# Substitutions in an antibody Fv against a bacterial lipoyl-binding domain-containing protein

Target sequence, whose residues carry no prefix: MSGDGRVKAPIPGIVTQIFVQVGDAVTLGQPLLILEAMKMENQIRAPRDGTLASVNVSAGEGVTLGQLLVELA

Starting Fv, with its heavy (H:) and light (L:) chains each numbered sequentially: VH: QVQLQQSGSEMARPGASVKLPCKASGDDFDDDDIHWVKQRHGHGPEWIGNIDTGTGTANYAEKFKNKVTLTVDRSSRTVYMHLSRLTSEDSAVYYCTRFDHNTGLDYWGQGTSLTVSS VL: DILMTQTPLSLPVSLGDQASISCRSSQNLIFSNGEILLEWYLQRPGQSPKLLIYKASNRASGVPDRFSGSGSGTDFTLKISRVEAEDLGIYYCFQTLQLPLTFGGGTKLEIK

In silico complex, binder last:
């Protein structure tokens, strides 16, 4: 069941900080990155336990609704 | 190609709850972004919220967050919109639609007509 | 919330006419990546809405080339070069820059 590891932007915003890199082990609810929208910081959290398979964004990058941010293996 | 199947008509009494299905057919259900839109007769559409069918993550417009809950049943490939504490103002057509992050709301269900009456 | 204002509310035409529909947003719809987060939808009588234009100027798959979108910032236009019967209905603009996502109030394209 791999579709639940594709973490997408829930709102448009700017990625301001990324806490993880490929290969990191993460747990359910662990903060992965900060997405700033409307001057508010939104923590994007792991939807399950897993290992980071990819980081598809960079700090400073603008993302639109539904854009892929990271993938868990 | 995604197809979204909705029930045609639903009837409910004031104060009750209803659960509106949106059944997806197509390849990418496990990674879809399903949005819901309300349209009262004679009015324009109004965005309610969305749900990611892979992660179960949902967003709601502020005016609907205490009225609506979105859920996904992956085994039946169905998204549900739960409406609670119904009033006559909830009488409307409700559309489910798929959002593609590059192109927008590209596939729409046929809509469910909800009538709330005593 | 981003307010989307459409003009005119009703646009009577003859078949074969050119039609032009305006949408104005209360906020700039150019996102930080340069994309314009504005879409156009047609709702024919008794039907669900249908995507016509995305990112202000791109036609969705299967949409005839008589439809064109233009504009940037806060001012947008949908043009239909030669109106056909299947083009009649209500046109909505829609923004995806900011939650809640919002539609315009609609422009009804109808026969004179």
């Amino acid at each position: 069941m791999s579709g639940d590891g594709r973490v997408k932007a829930p709102i448009p915003g700017i990625v301001t900080q990324i806490f993880v890199q490929v290969g990191d082990a993460v747990t359910l609810g662990q903060p992965l990155l900060i997405l700033e929208a409307m001057k508010m910081e939104n923590q994007i959290r792991a939807p399950r336990d897993g290992t980071l398979a990819s980081v598809n964004v960079s700090a400073g990058e603008g993302v639109t609704l539904g854009q892929l941010l990271v993938e868990l293996a | 190609q995604v197809q979204l199947q909705q029930s045609g008509s639903e009837m409910a009494r004031p104060g009750a709850s209803v659960k509106l299905p949106c059944k997806a057919s197509g390849d990418d259900f496990d990674d879809d972004d399903i949005h819901w839109v309300k349209q009262r007769h004679g009015h324009g559409p109004e965005w309610i919220g969305n749900i990611d069918t892979g992660t179960g993550t949902a967003n709601y417009a502020e005016k609907f967050k205490n009225k609506v809950t979105l859920t996904v049943d992956r085994s039946s490939r169905t998204v549900y919109m739960h409406l609670s504490r119904l009033t006559s103002e909830d009488s409307a057509v409700y559309y489910c639609t798929r959002f593609d992050h590059n192109t927008g709301l590209d596939y729409w269900g046929q809509g469910t007509s909800l009538t709330v009456s005593s | 919330d981003i307010l989307m204002t459409q003009t005119p509310l009703s646009l009577p035409v003859s078949l074969g006419d050119q039609a032009s529909i305006s949408c104005r947003s209360s906020q700039n719809l150019i996102f930080s990546n340069g994309e314009i987060l504005l879409e156009w939808y047609l709702q024919r009588p008794g039907q669900s809405p249908k995507l016509l234009i995305y990112k202000a100027s791109n036609r969705a798959s299967g949409v005839p080339d008589r439809f064109s979108g233009s504009g940037s910032g806060t001012d947008f236009t949908l043009k239909i070069s030669r109106v056909e019967a299947e083009d009649l209905g209500i046109y909505y603009c829609f923004q995806t820059l900011q939650l809640p996502l919002t539609f315009g109030g609609g422009t009804k394209l109808e026969i004179k």

All structures and binding outcomes here are computed predictions, not measurements.

## Design 1: L:F31→N

Q: L:F31 in CDR-L1 lies across target P12, G13, G62, V63 and T64. How is asparagine predicted to affect complex formation?

A: Complex formation is predicted to be disfavoured, so the starting Fv remains the baseline. L:N31 only grazes T64. New contacts, including a hydrogen bond from L:N33 to the G62 backbone, apparently cannot replace the broad face of the ring.

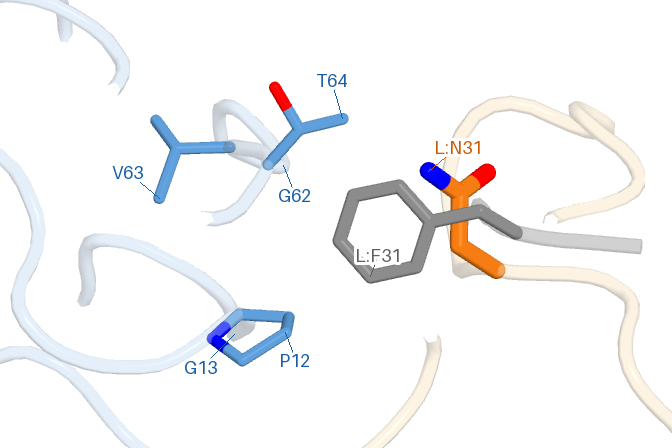
L:F31→N, with the old side chain gray, the new one orange and target P12, G13 and G62 to T64 blue. Only one of the repeated predictions is pictured each time, with dashes for its possible hydrogen bonds; the text goes by what most predictions agree on, which may be fewer bonds.

## Design 2: H:H101→E

Q: H:H101 in CDR-H3 hydrogen-bonds to target T64 and rests against G66 and Q67. Is glutamate a gain, a loss or a wash?

A: A large predicted loss. No reliable bound arrangement emerges. A flexible, negative side chain probably cannot reproduce histidine's combination of flat packing and hydrogen bonding.

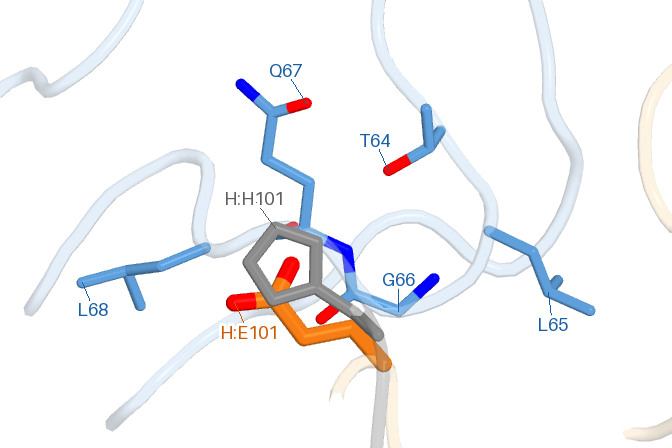
H:H101→E beside target T64 to L68.

## Design 3: H:F99→V

Q: H:F99 in CDR-H3 presses against target L65. Is the valine variant predicted to be the better binder?

A: No, predicted far worse. The Fv cannot be placed on the target with confidence. Valine is still hydrophobic, which suggests that reaching L65 also takes size.

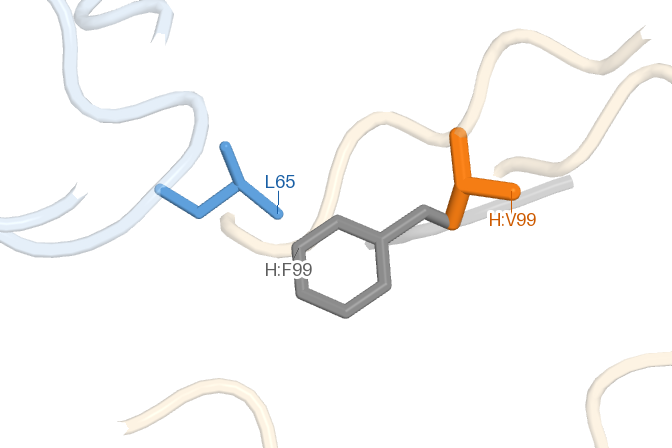
H:F99→V beside target L65.

## Design 4: H:G54→R

Q: H:G54 in CDR-H2 just brushes target G3 and D4. Predict the effect of arginine on complex formation.

A: Complex formation is predicted to be strongly disfavoured. H:R54 contacts D4 and R6 and hydrogen-bonds to their backbones, but the H:D52 salt bridge to K8 disappears, as does the packing of H:D31 against R6 and L:F31 against P12. Making room for arginine seems to cost more than its bonds return.

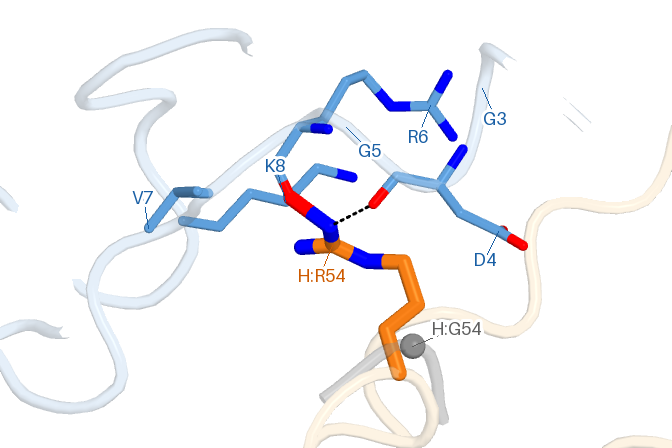
H:G54→R near target G3 to K8, with the old binder overlaid on the new pose.

## Design 5: H:H35→P and L:L97→P

Q: H:H35 in CDR-H1 grazes target L65, and L:L97 in CDR-L3 grazes P12. Quick check on proline at both: gain, loss or wash?

A: A large predicted loss, with no dependable model of the complex. Proline restricts the backbone and removes its amide hydrogen, so it may distort either site. The two effects cannot be separated.

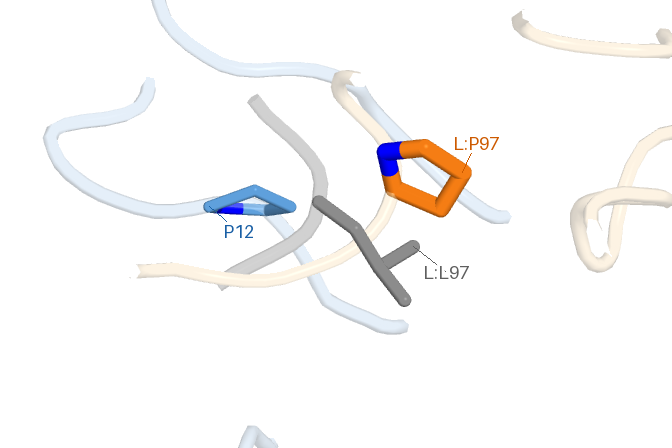
L:L97→P beside target P12.

## Design 6: H:D52→T

Q: H:D52 in CDR-H2 forms a salt bridge with target K8. Is the threonine variant expected to bind better?

A: No, predicted worse. H:T52 only skims P10, and the Fv shifts. H:H101 gains a hydrogen bond to the L65 backbone and L:L99 meets P12, while L:F31 loses P12 and L:L101 loses L65. The charge pair probably helps hold the Fv in register.

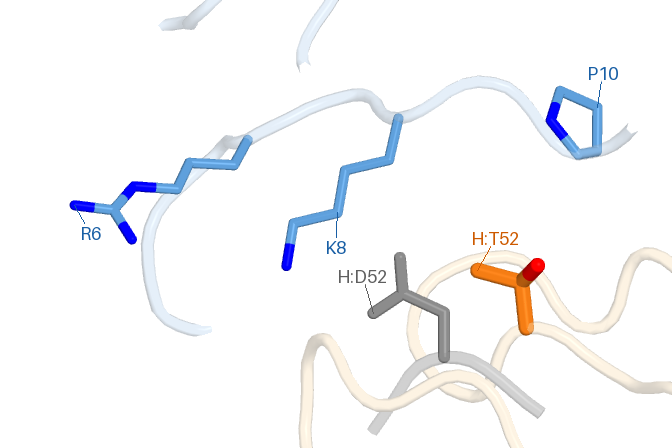
H:D52→T near target R6, K8 and P10.

## Design 7: L:L101→K

Q: L:L101 in CDR-L3 sits against target L65. What should lysine do to complex formation?

A: It is predicted to disfavour it strongly, and the bound position becomes uncertain. A likely cause is the cost of burying a charge beside nonpolar L65.

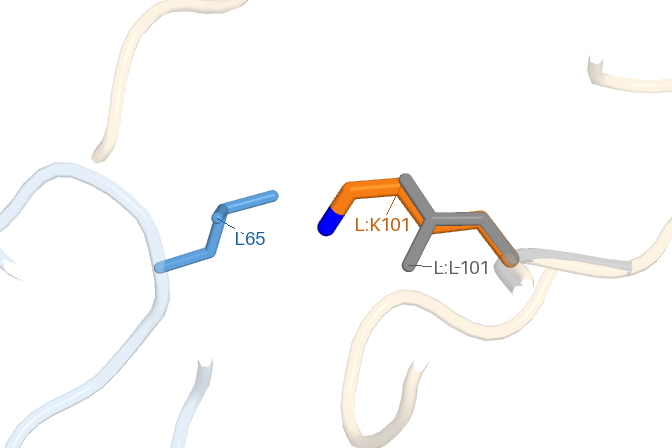
L:L101→K beside target L65, with the variant overlaid on the earlier design's pose.

## Design 8: L:L99→F

Q: L:L99 in CDR-L3 contacts target I11. Is phenylalanine a gain, a loss or a wash?

A: A large predicted loss. With no trustworthy complex to inspect, the reason is tentative, but the rigid ring may be too bulky for a space that accommodates leucine.

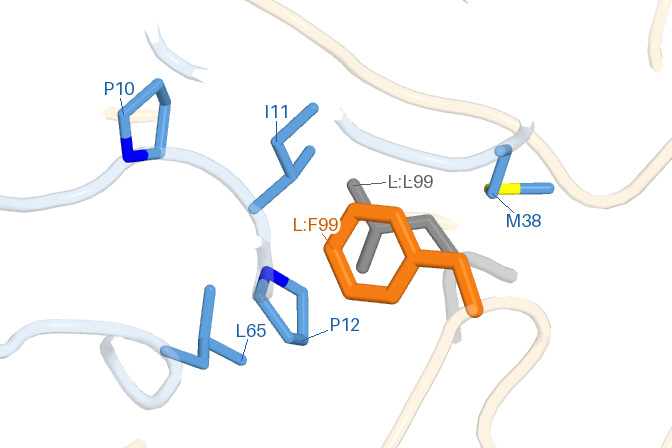
L:L99→F among target P10, I11, P12, M38 and L65.

## Design 9: L:F31→S

Q: The baseline still has L:F31 covering target P12, G13 and G62 to T64. Is the serine variant predicted to be the better binder?

A: No, predicted worse. L:S31 hardly reaches T64. Its neighbours pick up G62 and Q67, but heavy-chain contacts with R6, K8 and P47 are lost. As with asparagine, a small polar side chain seems unable to cover this patch.

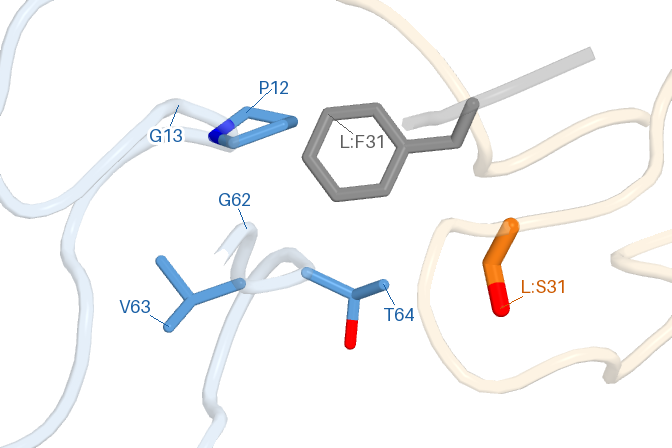
L:F31→S facing target P12, G13 and G62 to T64.

## Design 10: H:N59→V

Q: H:N59 in CDR-H2 hydrogen-bonds to the backbone of target P10. Predict the effect of valine on complex formation.

A: Complex formation is predicted to be favoured, and this design becomes the baseline. H:V59 rests against P10, H:D33 gains a salt bridge to K8, and H:H101 bonds to the L65 backbone, although L:F31 loses P12. The benefit may come from matching proline's nonpolar ring, from the added charge pair, or both.

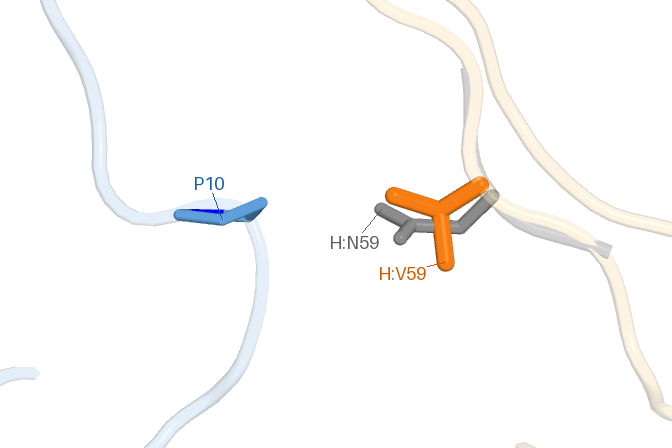
H:N59→V beside target P10.

## Design 11: H:D31→K

Q: H:D31 in CDR-H1 lies against target R6, forms a salt bridge with it and makes a backbone hydrogen bond to K8. Is reversing its charge a gain, a loss or a wash?

A: A predicted gain, carried into the baseline. H:K31 gives up the salt bridge, keeps the other contacts and bonds to the M1 backbone. H:D30 now touches G3 and bonds to its backbone, while H:H101 loses its bond to L65. The new hold on the target's N-terminus may outweigh the lost charge pair.

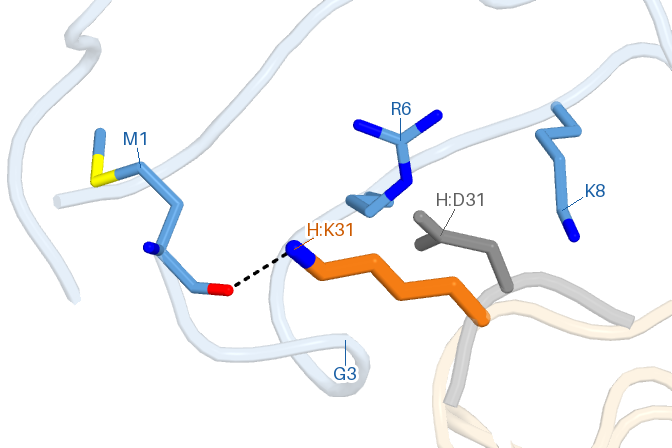
H:D31→K near target M1, G3, R6 and K8.

## Design 12: L:S32→H

Q: L:S32 in CDR-L1 makes only glancing contact with target I14 and G62. Is the histidine variant predicted to bind better?

A: No, predicted comparable, so serine stays. H:V59 loses its packing against P10 while L:H32 settles against I14, and these changes may offset each other.

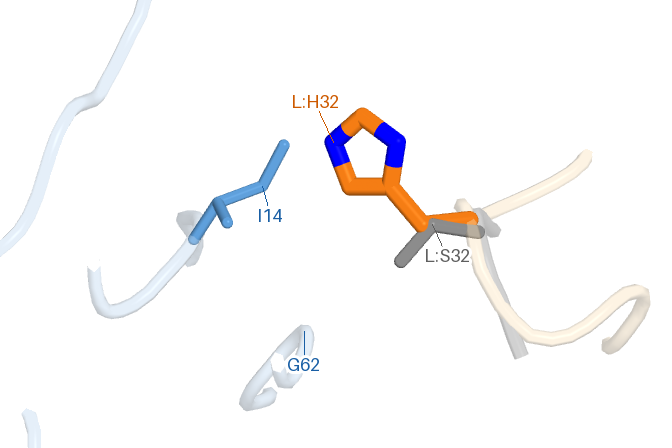
L:S32→H near target I14 and G62.

## Design 13: H:T55→I and L:L97→D

Q: H:T55 in CDR-H2 rests on target D4 and P47, while L:L97 scarcely meets P12. How should isoleucine and aspartate, respectively, affect complex formation?

A: Together they are predicted to favour it, and both join the baseline. Each position keeps its partners, while L:F31 regains P12 and L:S32 closes on I14. Isoleucine may pack more fully, or aspartate may suit a site with little target contact, but neither can be credited alone.

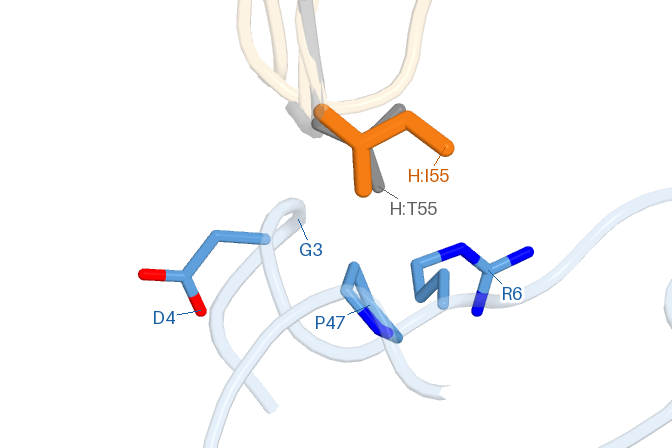
H:T55→I near target G3, D4, R6 and P47.

## Design 14: L:D97→S

Q: L:D97 in CDR-L3 lies just within reach of target P12. Quick check on serine: gain, loss or wash?

A: A predicted wash, so aspartate stays. L:S97 is equally marginal to P12, suggesting that the negative charge matters little here. Whether removing the original leucine helps remains open.

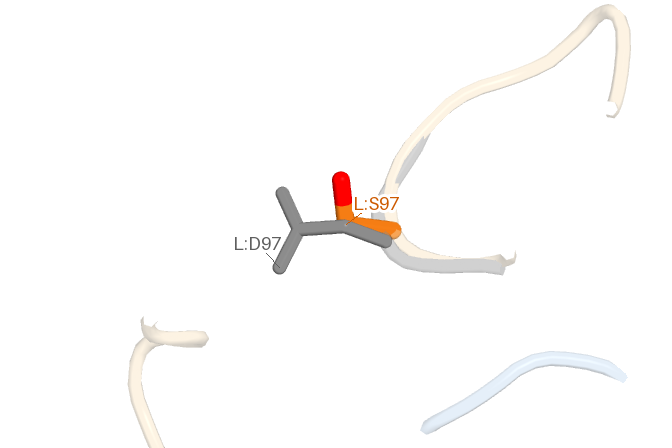
L:D97→S, with no target residue close enough to be drawn.

## Design 15: L:S32→F

Q: L:S32 now sits against target I14. Is the phenylalanine variant predicted to be the better binder?

A: No, predicted comparable, and the baseline is unchanged. L:F32 contacts the same I14. Taken with histidine, this suggests that the position has room for a ring but gains little from one.

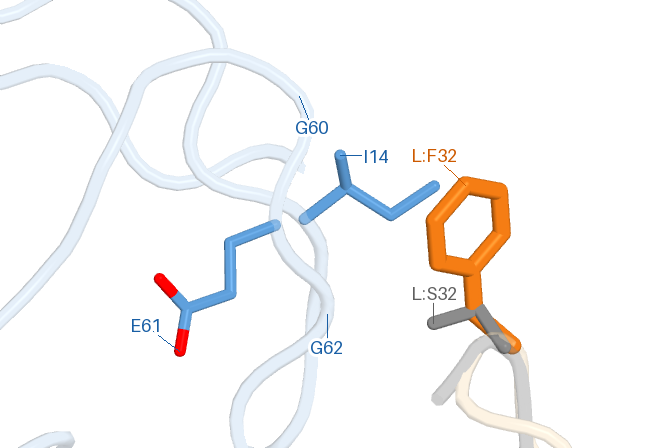
L:S32→F near target I14 and G60 to G62.

## Design 16: H:G54→L

Q: H:G54 still lightly touches target G3 and D4. Predict the effect of leucine on complex formation.

A: Complex formation is predicted to be strongly disfavoured. H:L54 meets G3 and R6, but H:D30 loses its bond to G3, H:K31 its packing against R6, and H:I55 its contact with D4. Arginine and leucine both disrupt nearby contacts, which points to a need for glycine's small size or backbone freedom.

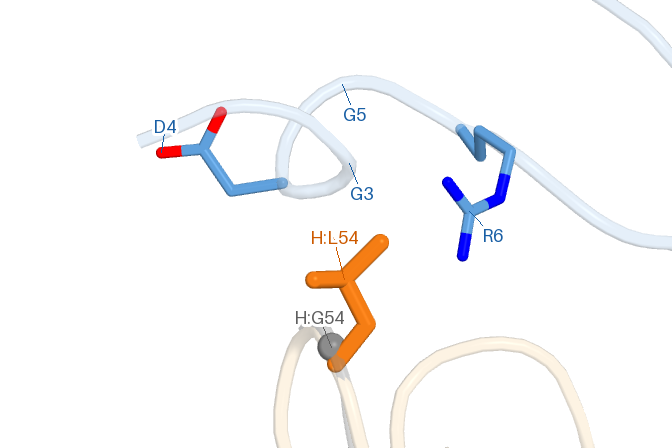
H:G54→L beside target G3 to R6.

## Design 17: H:D52→L

Q: H:D52 pairs with target K8, which now also has H:D33 as a partner. Is leucine a gain, a loss or a wash?

A: A large predicted loss, and no convincing bound arrangement is found. Like threonine, leucine removes the charge pair, and it may also crowd K8 with nonpolar bulk.

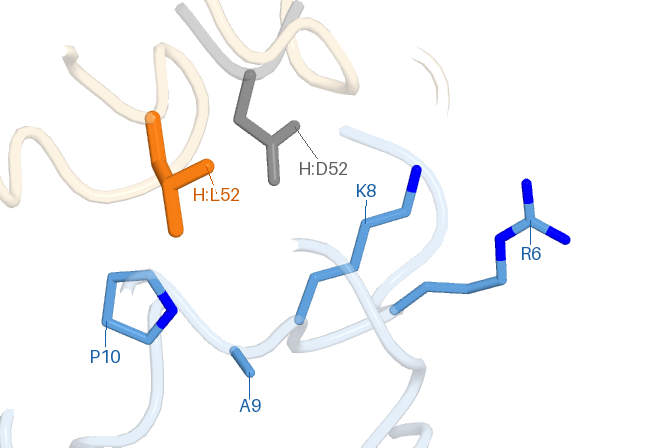
H:D52→L near target R6, K8, A9 and P10.

## The resulting design and what the target favours

The best design overall is design 13, which carries H:D31→K, H:T55→I, H:N59→V and L:L97→D. It is predicted to bind far better than the starting Fv, and its interface is modelled with confidence.

Its sequence: VH: QVQLQQSGSEMARPGASVKLPCKASGDDFDKDDIHWVKQRHGHGPEWIGNIDTGIGTAVYAEKFKNKVTLTVDRSSRTVYMHLSRLTSEDSAVYYCTRFDHNTGLDYWGQGTSLTVSS VL: DILMTQTPLSLPVSLGDQASISCRSSQNLIFSNGEILLEWYLQRPGQSPKLLIYKASNRASGVPDRFSGSGSGTDFTLKISRVEAEDLGIYYCFQTDQLPLTFGGGTKLEIK

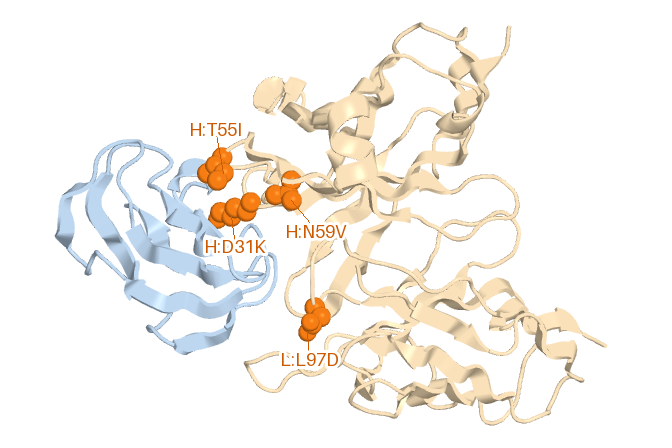
The final complex, with the target pale blue, the binder pale orange and side chains that differ from the start as orange spheres.

The predictions favour well-fitted nonpolar side chains on the target's loops: H:F99 and L:L101 against L65, L:L99 against I11 and P12, and the L:F31 ring across P12, G13 and G62 to T64. Among polar contacts, they favour histidine at H:101 for T64 and an acid at H:52 for K8, with H:D33 alongside.

They also favour valine at H:59 and lysine at H:31, although the respective contacts with P10 and M1 do not persist in the final model. H:I55 and L:D97 are supported as a pair. L:32 accepts histidine or phenylalanine, and L:97 accepts serine, without predicted benefit.

The predictions argue against adding bulk at H:G54 or L:L99, shrinking L:F31 or H:F99, neutralising H:D52, placing glutamate at H:101 or lysine at L:101, and introducing prolines together at H:35 and L:97. A new contact appears to help only when it outweighs what it disturbs elsewhere.